A lone tyrosine stands out in this binding site, set on a helix among aliphatic side chains, with lysines and arginines nearby. It belongs to a death domain-containing protein from Oscillatoriaceae, of which the sequence here may be a single domain.

Target: MAVPQTEEIIRKFISILNQESKKPDSQIFPESAWQKLEDLKKNLEQTNDEPKNIYLIITKWCKENQYTTITSALRSVRQDPIKDDEDPPPPDPRDQPITNISLRTAIEDAQENRQQLIINNE

Starting minibinder, 88 residues: QPDLIGLIYAQENPESAQKLYDRIMRLSKRLVKLNGVKDLEDLSAKQIHSFFVKNGIDISLEDLEKNYDILVADYDINGEAYPEEDLQ

Predicted complex (target, then binder):
């Protein structure tokens, strides 16, 4: 049986977040999304660690802000629940269980990467 | 206990699970269109359930109510990828 879609989408969000934080020209995450990640962290702080609830918070955040490029990226790649090595993912501490804390840490790491990127280019 | 996603993944055959998911998304899209609303969240669980059962989806109202938020979220992510109409 495949891994439930909720966990798959959450892990995909983390992967995209990490990849986009390292690009000077992030196209999936619009500029406002980098600023709004703080709101996402606040919403995650107020929920439990059930993947279902985390999934709903991410989806609501994308819908409320009309981040259609993010939702399209979550939709446009069909992946097995089991990771493969066709296109190597970056080394990723997010192989840990999906929790409130681990997702907020992933967001903070991405915010730091983005800040470093801005310093290096501007 | 089976939820909407659990019902799909309870299929022993991945092709059958994908077909059921695809059909749920197509039915949801048709229902949104038939009611002239913008999003699936504009329809009640009861409305969705009635339509699903009429079209051969074997789910109780109780199970659909428990999974309403997940169904809406799945539709928000995946619904655009599906054609609007596949039924008479």
């Amino acid at each position: 049986m495949a891994v439930p879609q909720t966990e798959e989408i959450i892990r995909k969000f983390i992967s995209i977040l990490n990849q986009e934080s390292k690009k000077p020209d992030s196209q999936i995450f619009p500029e406002s999304a980098w600023q709004k990640l703080e709101d996402l962290k606040k919403n995650l702080e107020q929920t439990n660690d059930e993947p279902k609830n985390i999934y709903l918070i991410i989806t609501k955040w994308c819908k409320e802000n009309q981040y259609t490029t993010i939702t399209s990226a979550l939709r446009s790649v069909r992946q097995d629940p089991i990771k493969d090595d066709e296109d190597p993912p970056p080394p990723d501490p997010r192989d840990q269980p999906i929790t409130n804390i681990s997702l907020r840490t992933a967001i903070e790491d991405a915010q730091e990467n983005r800040q470093q990127l801005i310093i290096n280019n501007e | 206990q089976p939820d909407l996603i659990g019902l799909i993944y309870a299929q022993e055959n991945p092709e059958s699970a994908q077909k059921l998911y695809d059909r749920i998304m197509r039915l949801s899209k048709r229902l949104v269109k038939l009611n002239g609303v913008k999003d699936l969240e504009d329809l009640s669980a009861k409305q969705i359930h009635s339509f699903f059962v009429k079209n051969g989806i074997d789910i109780s109202l109780e199970d659909l109510e428990k999974n309403y938020d997940i169904l809406v979220a799945d539709y928000d992510i995946n619904g655009e990828a599906y054609p609007e109409e596949d039924l008479q």

All structures and binding effects below are computed, so they are plausible estimates rather than measurements. Mutated residues always belong to the binder, and each variant is built on, and compared with, the best design so far.

## Variant 1

What does Pro2Leu+Glu41Asp+Asn78Tyr do? In the loops, Pro2 has no lasting target contact and Glu41 grazes target Lys63, while Asn78 on helix 4 brushes target Gln5 and Arg75.

Prediction: Binding is essentially unchanged, and the starting design stays. Asp41 forms a salt bridge with target Lys63 and Tyr78 rests against target Pro4 and Arg75, but these contacts bring no net gain.

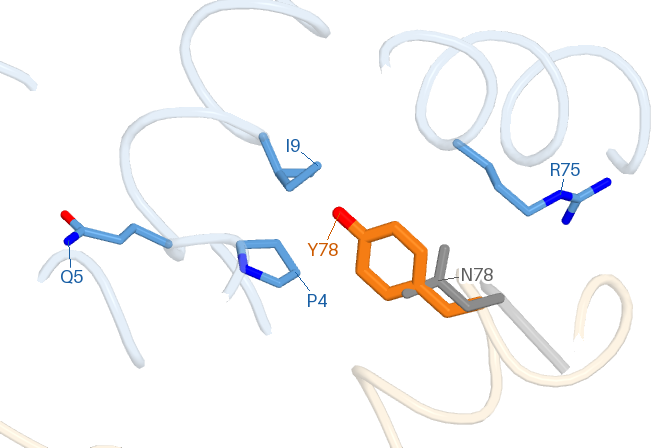
Asn78Tyr, with the old side chain gray, the new one orange, and target Pro4, Gln5, Ile9 and Arg75 blue. These views use one predicted model apiece and draw its polar contacts as dashes; some don't hold up in repeat predictions, and the text doesn't count them.

## Variant 2

Tyr21 on helix 2 hydrogen-bonds to target Gln5, and Asp76 on helix 4 forms a salt bridge with target Lys63. How does Tyr21Phe+Asp76Lys fare?

Prediction: The pair is predicted to weaken binding greatly. The binder shifts, Phe21 only skims target Arg78, and Lys76 lies against target Thr59 and Lys63. Putting like charges together is a likely cause, though the lost hydroxyl may also matter.

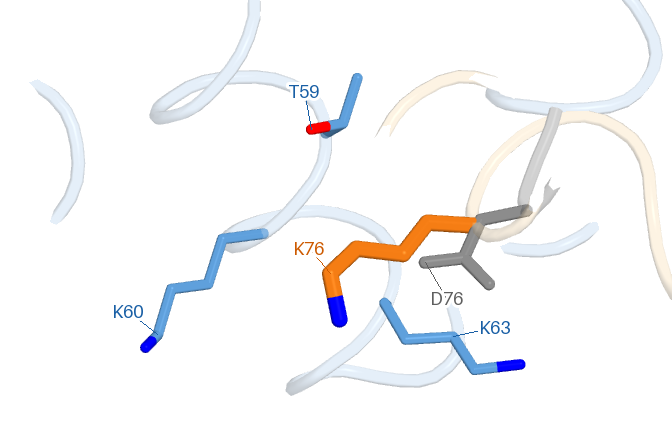
Asp76Lys with target Thr59, Lys60 and Lys63.

## Variant 3

What follows from Ala73Ser+Asp74Lys+Asp76Glu, all on helix 4? Ala73 sits against target Tyr55 and Thr59, Asp74 hydrogen-bonds to that tyrosine, and Asp76 pairs with target Lys63.

Prediction: Binding is expected to weaken sharply. The binder cannot be placed reliably, so its new contacts are unknown. Lys74 may suit this basic surface poorly, but its effect is not isolated.

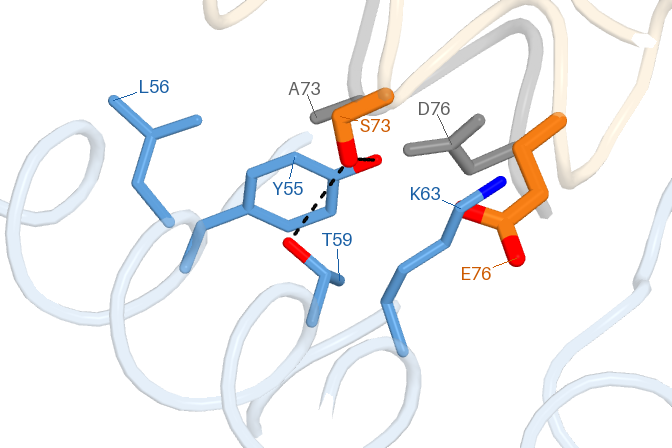
Ala73Ser+Asp76Glu with target Tyr55, Leu56, Thr59 and Lys63.

## Variant 4

Asp74 bonds to target Tyr55, while Ile77, a helical turn away, touches target Thr59 and Arg75 and makes a backbone hydrogen bond to the latter. What does Asp74Phe+Ile77Asn do?

Prediction: It is predicted to weaken binding. Phe74 meets target Pro4 and Tyr55 without the hydrogen bond. Asn77 keeps target Arg75 and bonds to the backbone of target Ser76, but it and binder Ala73 both lose target Thr59. The new contacts apparently do not repay these losses.

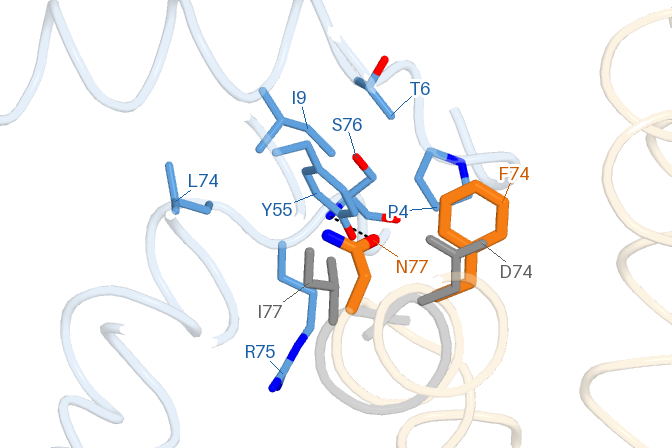
Asp74Phe+Ile77Asn, the old binder overlaid on the new pose, with target Pro4, Thr6, Ile9, Tyr55, Leu74, Arg75 and Ser76.

## Variant 5

How does Tyr68Lys+Asn78Phe+Ala81Gln on helix 4 fare? Tyr68 has no stable target partner, Asn78 brushes target Gln5 and Arg75, and Ala81 leans on that arginine.

Prediction: This variant is predicted to strengthen binding and becomes the best design so far. The binder shifts, and Phe78 nestles among target Pro4, Ile9, Arg75 and Val77. Gln81 keeps the arginine contact, and Lys68 makes none. This largely nonpolar patch may suit phenylalanine better than the more polar tyrosine of variant 1, although the mutations share the credit.

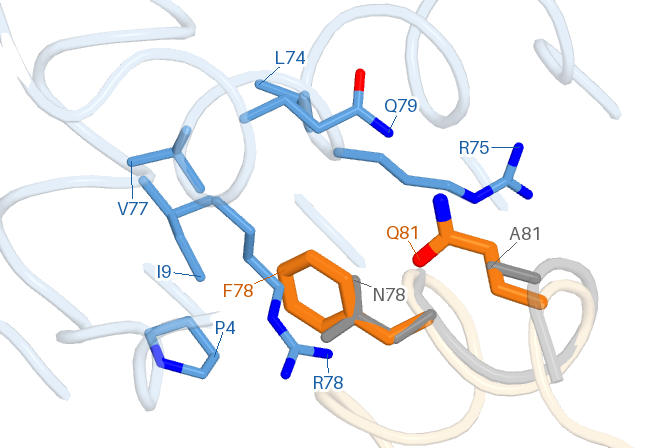
Asn78Phe+Ala81Gln with target Pro4, Ile9, Leu74, Arg75, Val77 and Arg78.

## Variant 6

On helix 4, the Lys66 backbone bonds to target Lys52, Asp69 touches target Leu56, and Ile77 now fits against target Tyr55, Thr59 and Leu74. What does Lys66Asn+Asp69Arg+Ile77Trp do?

Prediction: Modelled binding weakens greatly, and no dependable complex emerges. Tryptophan may be too bulky, or Arg69 may repel the target's lysines, but there are no contacts to confirm either idea.

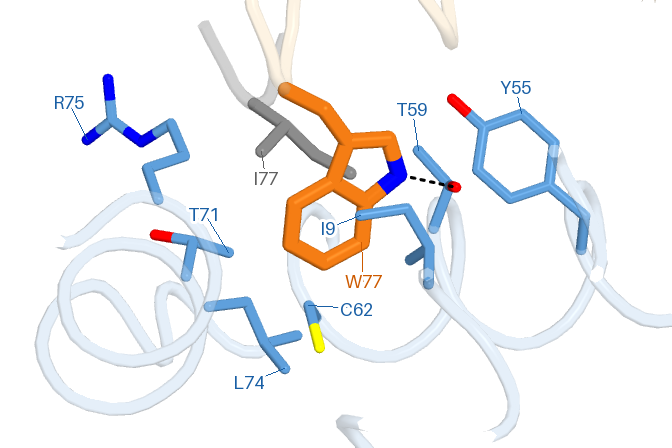
Ile77Trp with target Ile9, Tyr55, Thr59, Thr71, Leu74 and Arg75.

## Variant 7

What comes of Arg23Lys+Lys68Arg, on helices 2 and 4, where neither old residue steadily touches the target?

Prediction: The exchange is predicted to strengthen binding and is carried forward. Neither new residue engages the target, yet binder Gln81 gains contact with target Met1 and a hydrogen bond to target Arg78. The effect is presumably indirect.

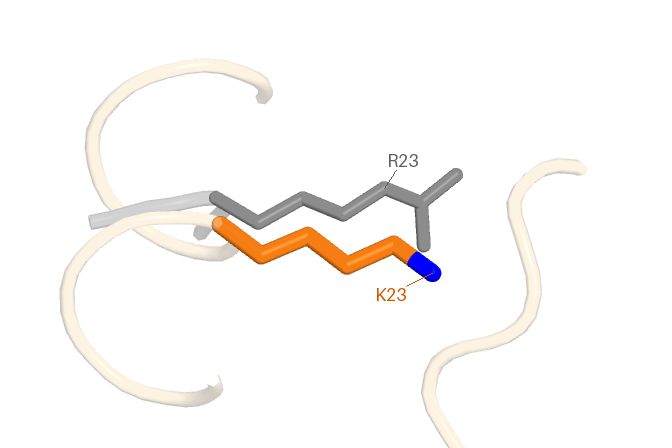
Arg23Lys, with no target residue near enough to draw.

## Variant 8

Asp76 pairs with target Lys63, Phe78 contacts target Pro4, Ile9, Arg75, Val77 and Arg78, and Glu80 lies along target Arg75. How does Asp76Tyr+Phe78Ile+Glu80Tyr fare?

Prediction: It is predicted to weaken binding severely. Tyr76 bonds to the backbone of target Cys62 and Lys63 but cannot form the salt bridge. Ile78 reaches only target Pro4 and Arg75, and Tyr80 hardly meets that arginine. Lost negative charge and a less well filled patch probably both contribute.

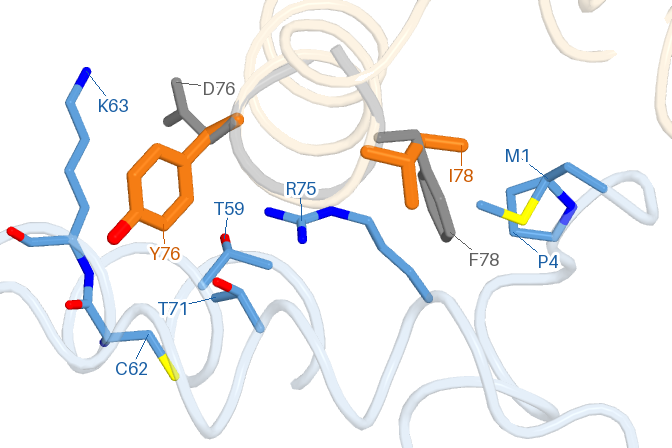
Asp76Tyr+Phe78Ile with target Pro4, Thr59, Cys62, Lys63, Thr71 and Arg75.

## Variant 9

What does Gln18Thr+Ile77Trp do? Gln18 on helix 2 bonds to the backbone of target Met1, and Ile77 sits against target Tyr55, Thr59 and Leu74.

Prediction: Much weaker binding is expected. Trp77 adds target Ile9 and Thr71 and a hydrogen bond to target Thr59, but Thr18 loses its bond, and binder Tyr21 and Asp22 part from target Arg78. The large ring may gain local contacts at the expense of the wider fit.

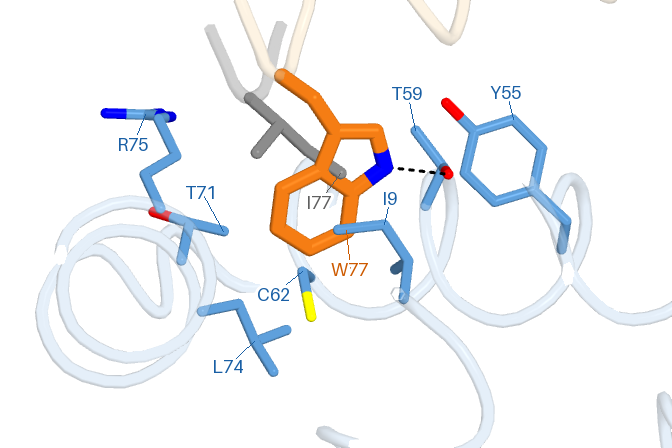
Ile77Trp with target Ile9, Tyr55, Thr59, Thr71, Leu74 and Arg75.

## Variant 10

Loop residues Val37 and Pro83 make no lasting target contact. What is the effect of Val37Ala+Pro83Asn?

Prediction: Computed binding stays about the same, so neither mutation is kept. Both positions remain off the interface, and binder Asp39 loses some packing against target Lys63, apparently at little cost.

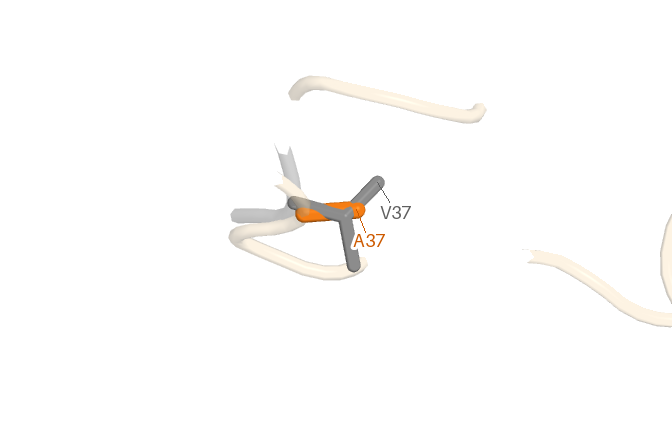
Val37Ala, with no target residue close enough to show.

## Variant 11

Ser16 on helix 2 and Leu64 on helix 4 have no steady target partners. What is the effect of Ser16Glu+Leu64Phe?

Prediction: The pair is predicted to strengthen binding and joins the best design so far. Neither new residue contacts the target, but binder Pro2 gains a backbone-to-backbone hydrogen bond with target Thr6, and binder Asp3 meets target Val3 and Gln5. An adjustment within the binder may position its N-terminus.

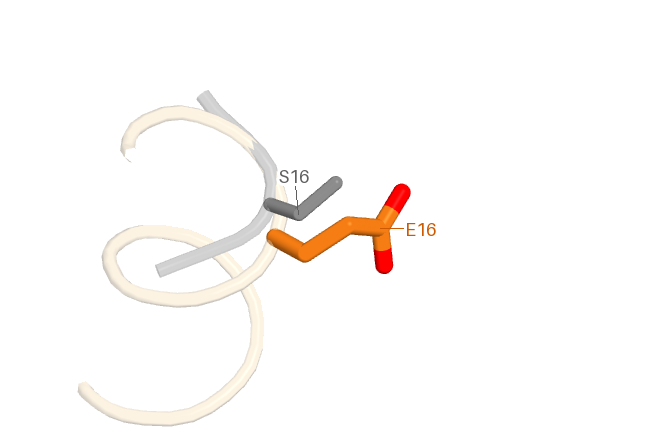
Ser16Glu, with no target residue within drawing range.

## Variant 12

How does Gln18Trp+Tyr82Asp fare? Gln18 bonds to the backbone of target Met1, and loop residue Tyr82 bonds to target Arg78.

Prediction: Binding is predicted to weaken greatly. Trp18 touches target Met1 without bonding, Asp82 has no stable partner, and binder Pro2 and Asp3 lose their contacts. The missing hydrogen bonds plausibly loosen this edge of the interface.

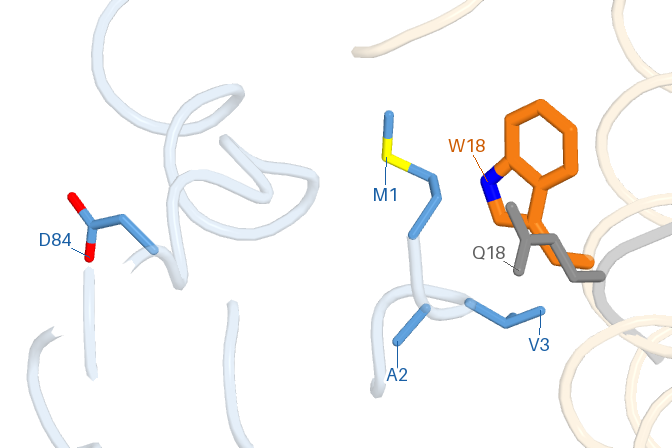
Gln18Trp with target Met1, Ala2, Val3 and Asp84.

## Variant 13

Val32 on helix 2 and Phe64 lie off the interface, while Ile77 contacts target Tyr55, Thr59 and Leu74. What does Val32Ile+Phe64Leu+Ile77Leu do?

Prediction: It is predicted to weaken binding. Leu77 trades target Tyr55 and Thr59 for Ile9 and Thr71, and binder Pro2, Gln18 and Asp22 lose polar contacts. Isoleucine's branching may fit better, though undoing Leu64Phe could also be responsible.

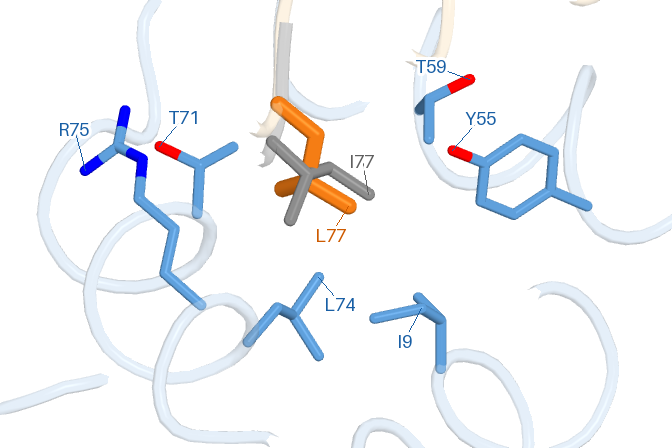
Ile77Leu with target Ile9, Tyr55, Thr59, Thr71, Leu74 and Arg75.

## Variant 14

What follows from Glu41Arg+Gln81Arg? Glu41 now forms a salt bridge with target Lys63, and Gln81 touches target Met1 and Arg75 and bonds to target Arg78.

Prediction: Modelled binding weakens sharply. Arg41 only grazes the lysine, and Arg81 bonds to the backbone of target Arg75 in place of Arg78. Binder Gln18 gains bonds, but binder Pro2 and Asp3 disengage. Added positive charge probably sits badly beside these basic target residues.

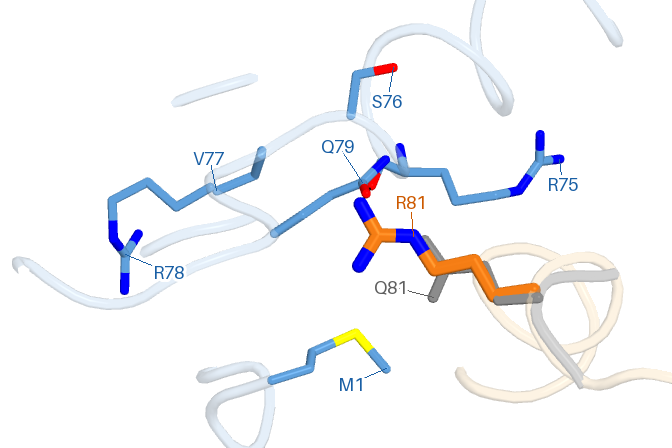
Gln81Arg with target Met1, Arg75, Ser76, Val77, Arg78 and Gln79.

## Variant 15

Loop residue Asp3 touches target Val3 and Gln5, and Asp74 bonds to target Tyr55 through both backbone and side chain. How does Asp3Ser+Asp74Trp fare?

Prediction: The pair is predicted to weaken binding greatly. Ser3 loses contact, and Trp74 lies against target Pro4 and Tyr55 without either bond. As in variant 4, a ring seems a poor substitute for hydrogen bonding here, though neither variant isolates the change.

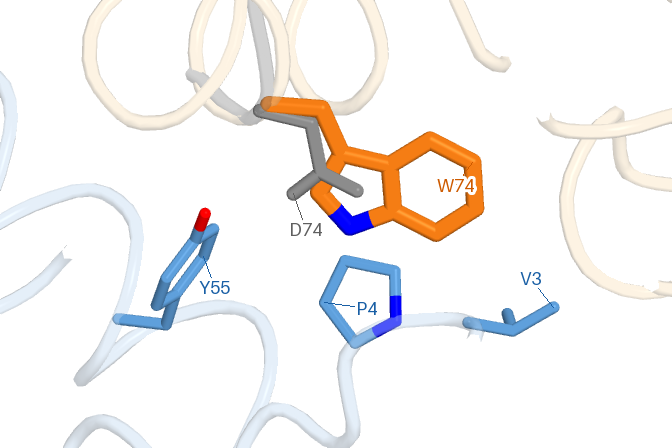
Asp74Trp with target Val3, Pro4 and Tyr55.

## Variant 16

What does Tyr21Arg+Ile70Trp+Ile77His do? Tyr21 touches target Val3, Pro4 and Arg78; Ile70 on helix 4 covers target Lys52, Tyr55 and Leu56; and Ile77 meets target Tyr55, Thr59 and Leu74.

Prediction: Far weaker binding is expected, with no trustworthy placement of the binder. Replacing both isoleucines around target Tyr55 may spoil the fit, and Arg21 could repel target Arg78.

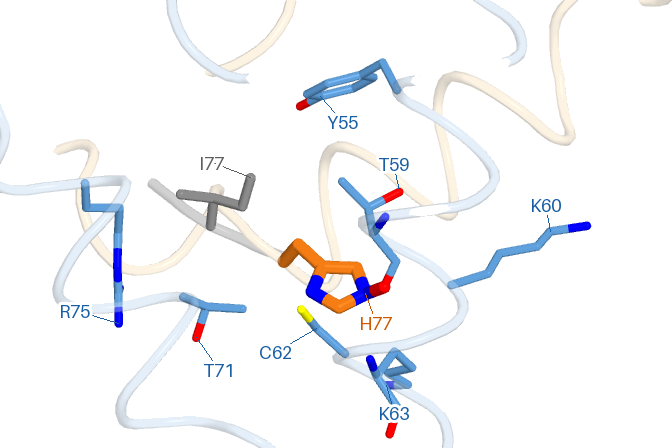
Ile77His with target Tyr55, Thr59, Lys63, Thr71 and Arg75.

## Variant 17

The Pro2 backbone bonds to target Thr6, loop residue Asp39 pairs with target Lys63, and Ile77 contacts target Tyr55, Thr59 and Leu74. What comes of Pro2Ile+Asp39Glu+Ile77Leu?

Prediction: It is predicted to weaken binding greatly. The binder shifts and Ile2 loses contact, although Glu39 keeps the salt bridge. Leu77 again leaves target Tyr55 and Thr59, this time Leu74 as well, suggesting that shape matters here beyond hydrophobicity.

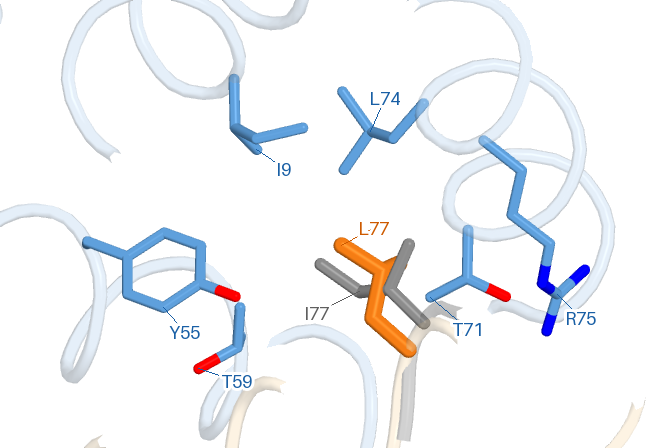
Ile77Leu with target Ile9, Tyr55, Thr59, Thr71, Leu74 and Arg75.

## What this target wants

The best design overall is variant 11, which is predicted to bind far more strongly than the start. It carries Ser16Glu+Arg23Lys+Leu64Phe+Tyr68Arg+Asn78Phe+Ala81Gln.

Final design: QPDLIGLIYAQENPEEAQKLYDKIMRLSKRLVKLNGVKDLEDLSAKQIHSFFVKNGIDISLEDFEKNRDILVADYDIFGEQYPEEDLQ

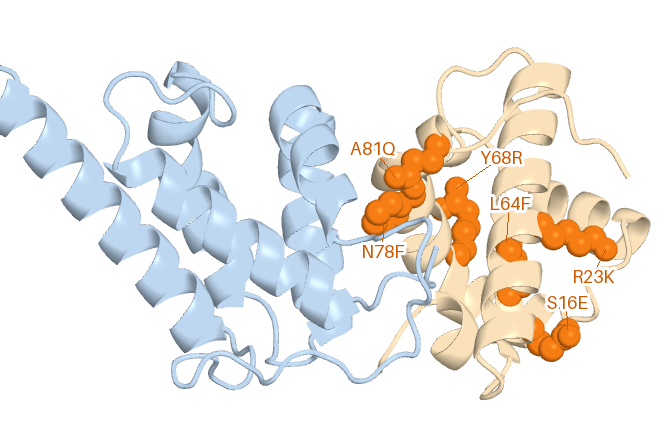
The final complex, with the target pale blue, the binder pale orange, and side chains that differ from the start as orange spheres.

The predictions favor an interface carried by binder helix 4. Ile70, a small Ala73 and a beta-branched Ile77 surround target Tyr55, while Asp74 hydrogen-bonds to it. A nonpolar ring at binder position 78 covers target Pro4, Ile9 and Val77.

Around this core, they favor acidic binder residues: Asp39, Glu41 and Asp76 for target Lys63, Glu80 for target Arg75, and Asp22 for target Arg78, which also bonds to binder Gln81 and Tyr82. Binder Pro2, Asp3, Gln18 and Tyr21 hold the target's N-terminal stretch, and mutations away from the interface can help indirectly.

Because the mutations came in groups, lessons about single positions remain inferences. The predictions nevertheless argue against positive charge facing the target's lysines and arginines, aromatic rings at binder position 74, and replacing binder Ile77, even with leucine.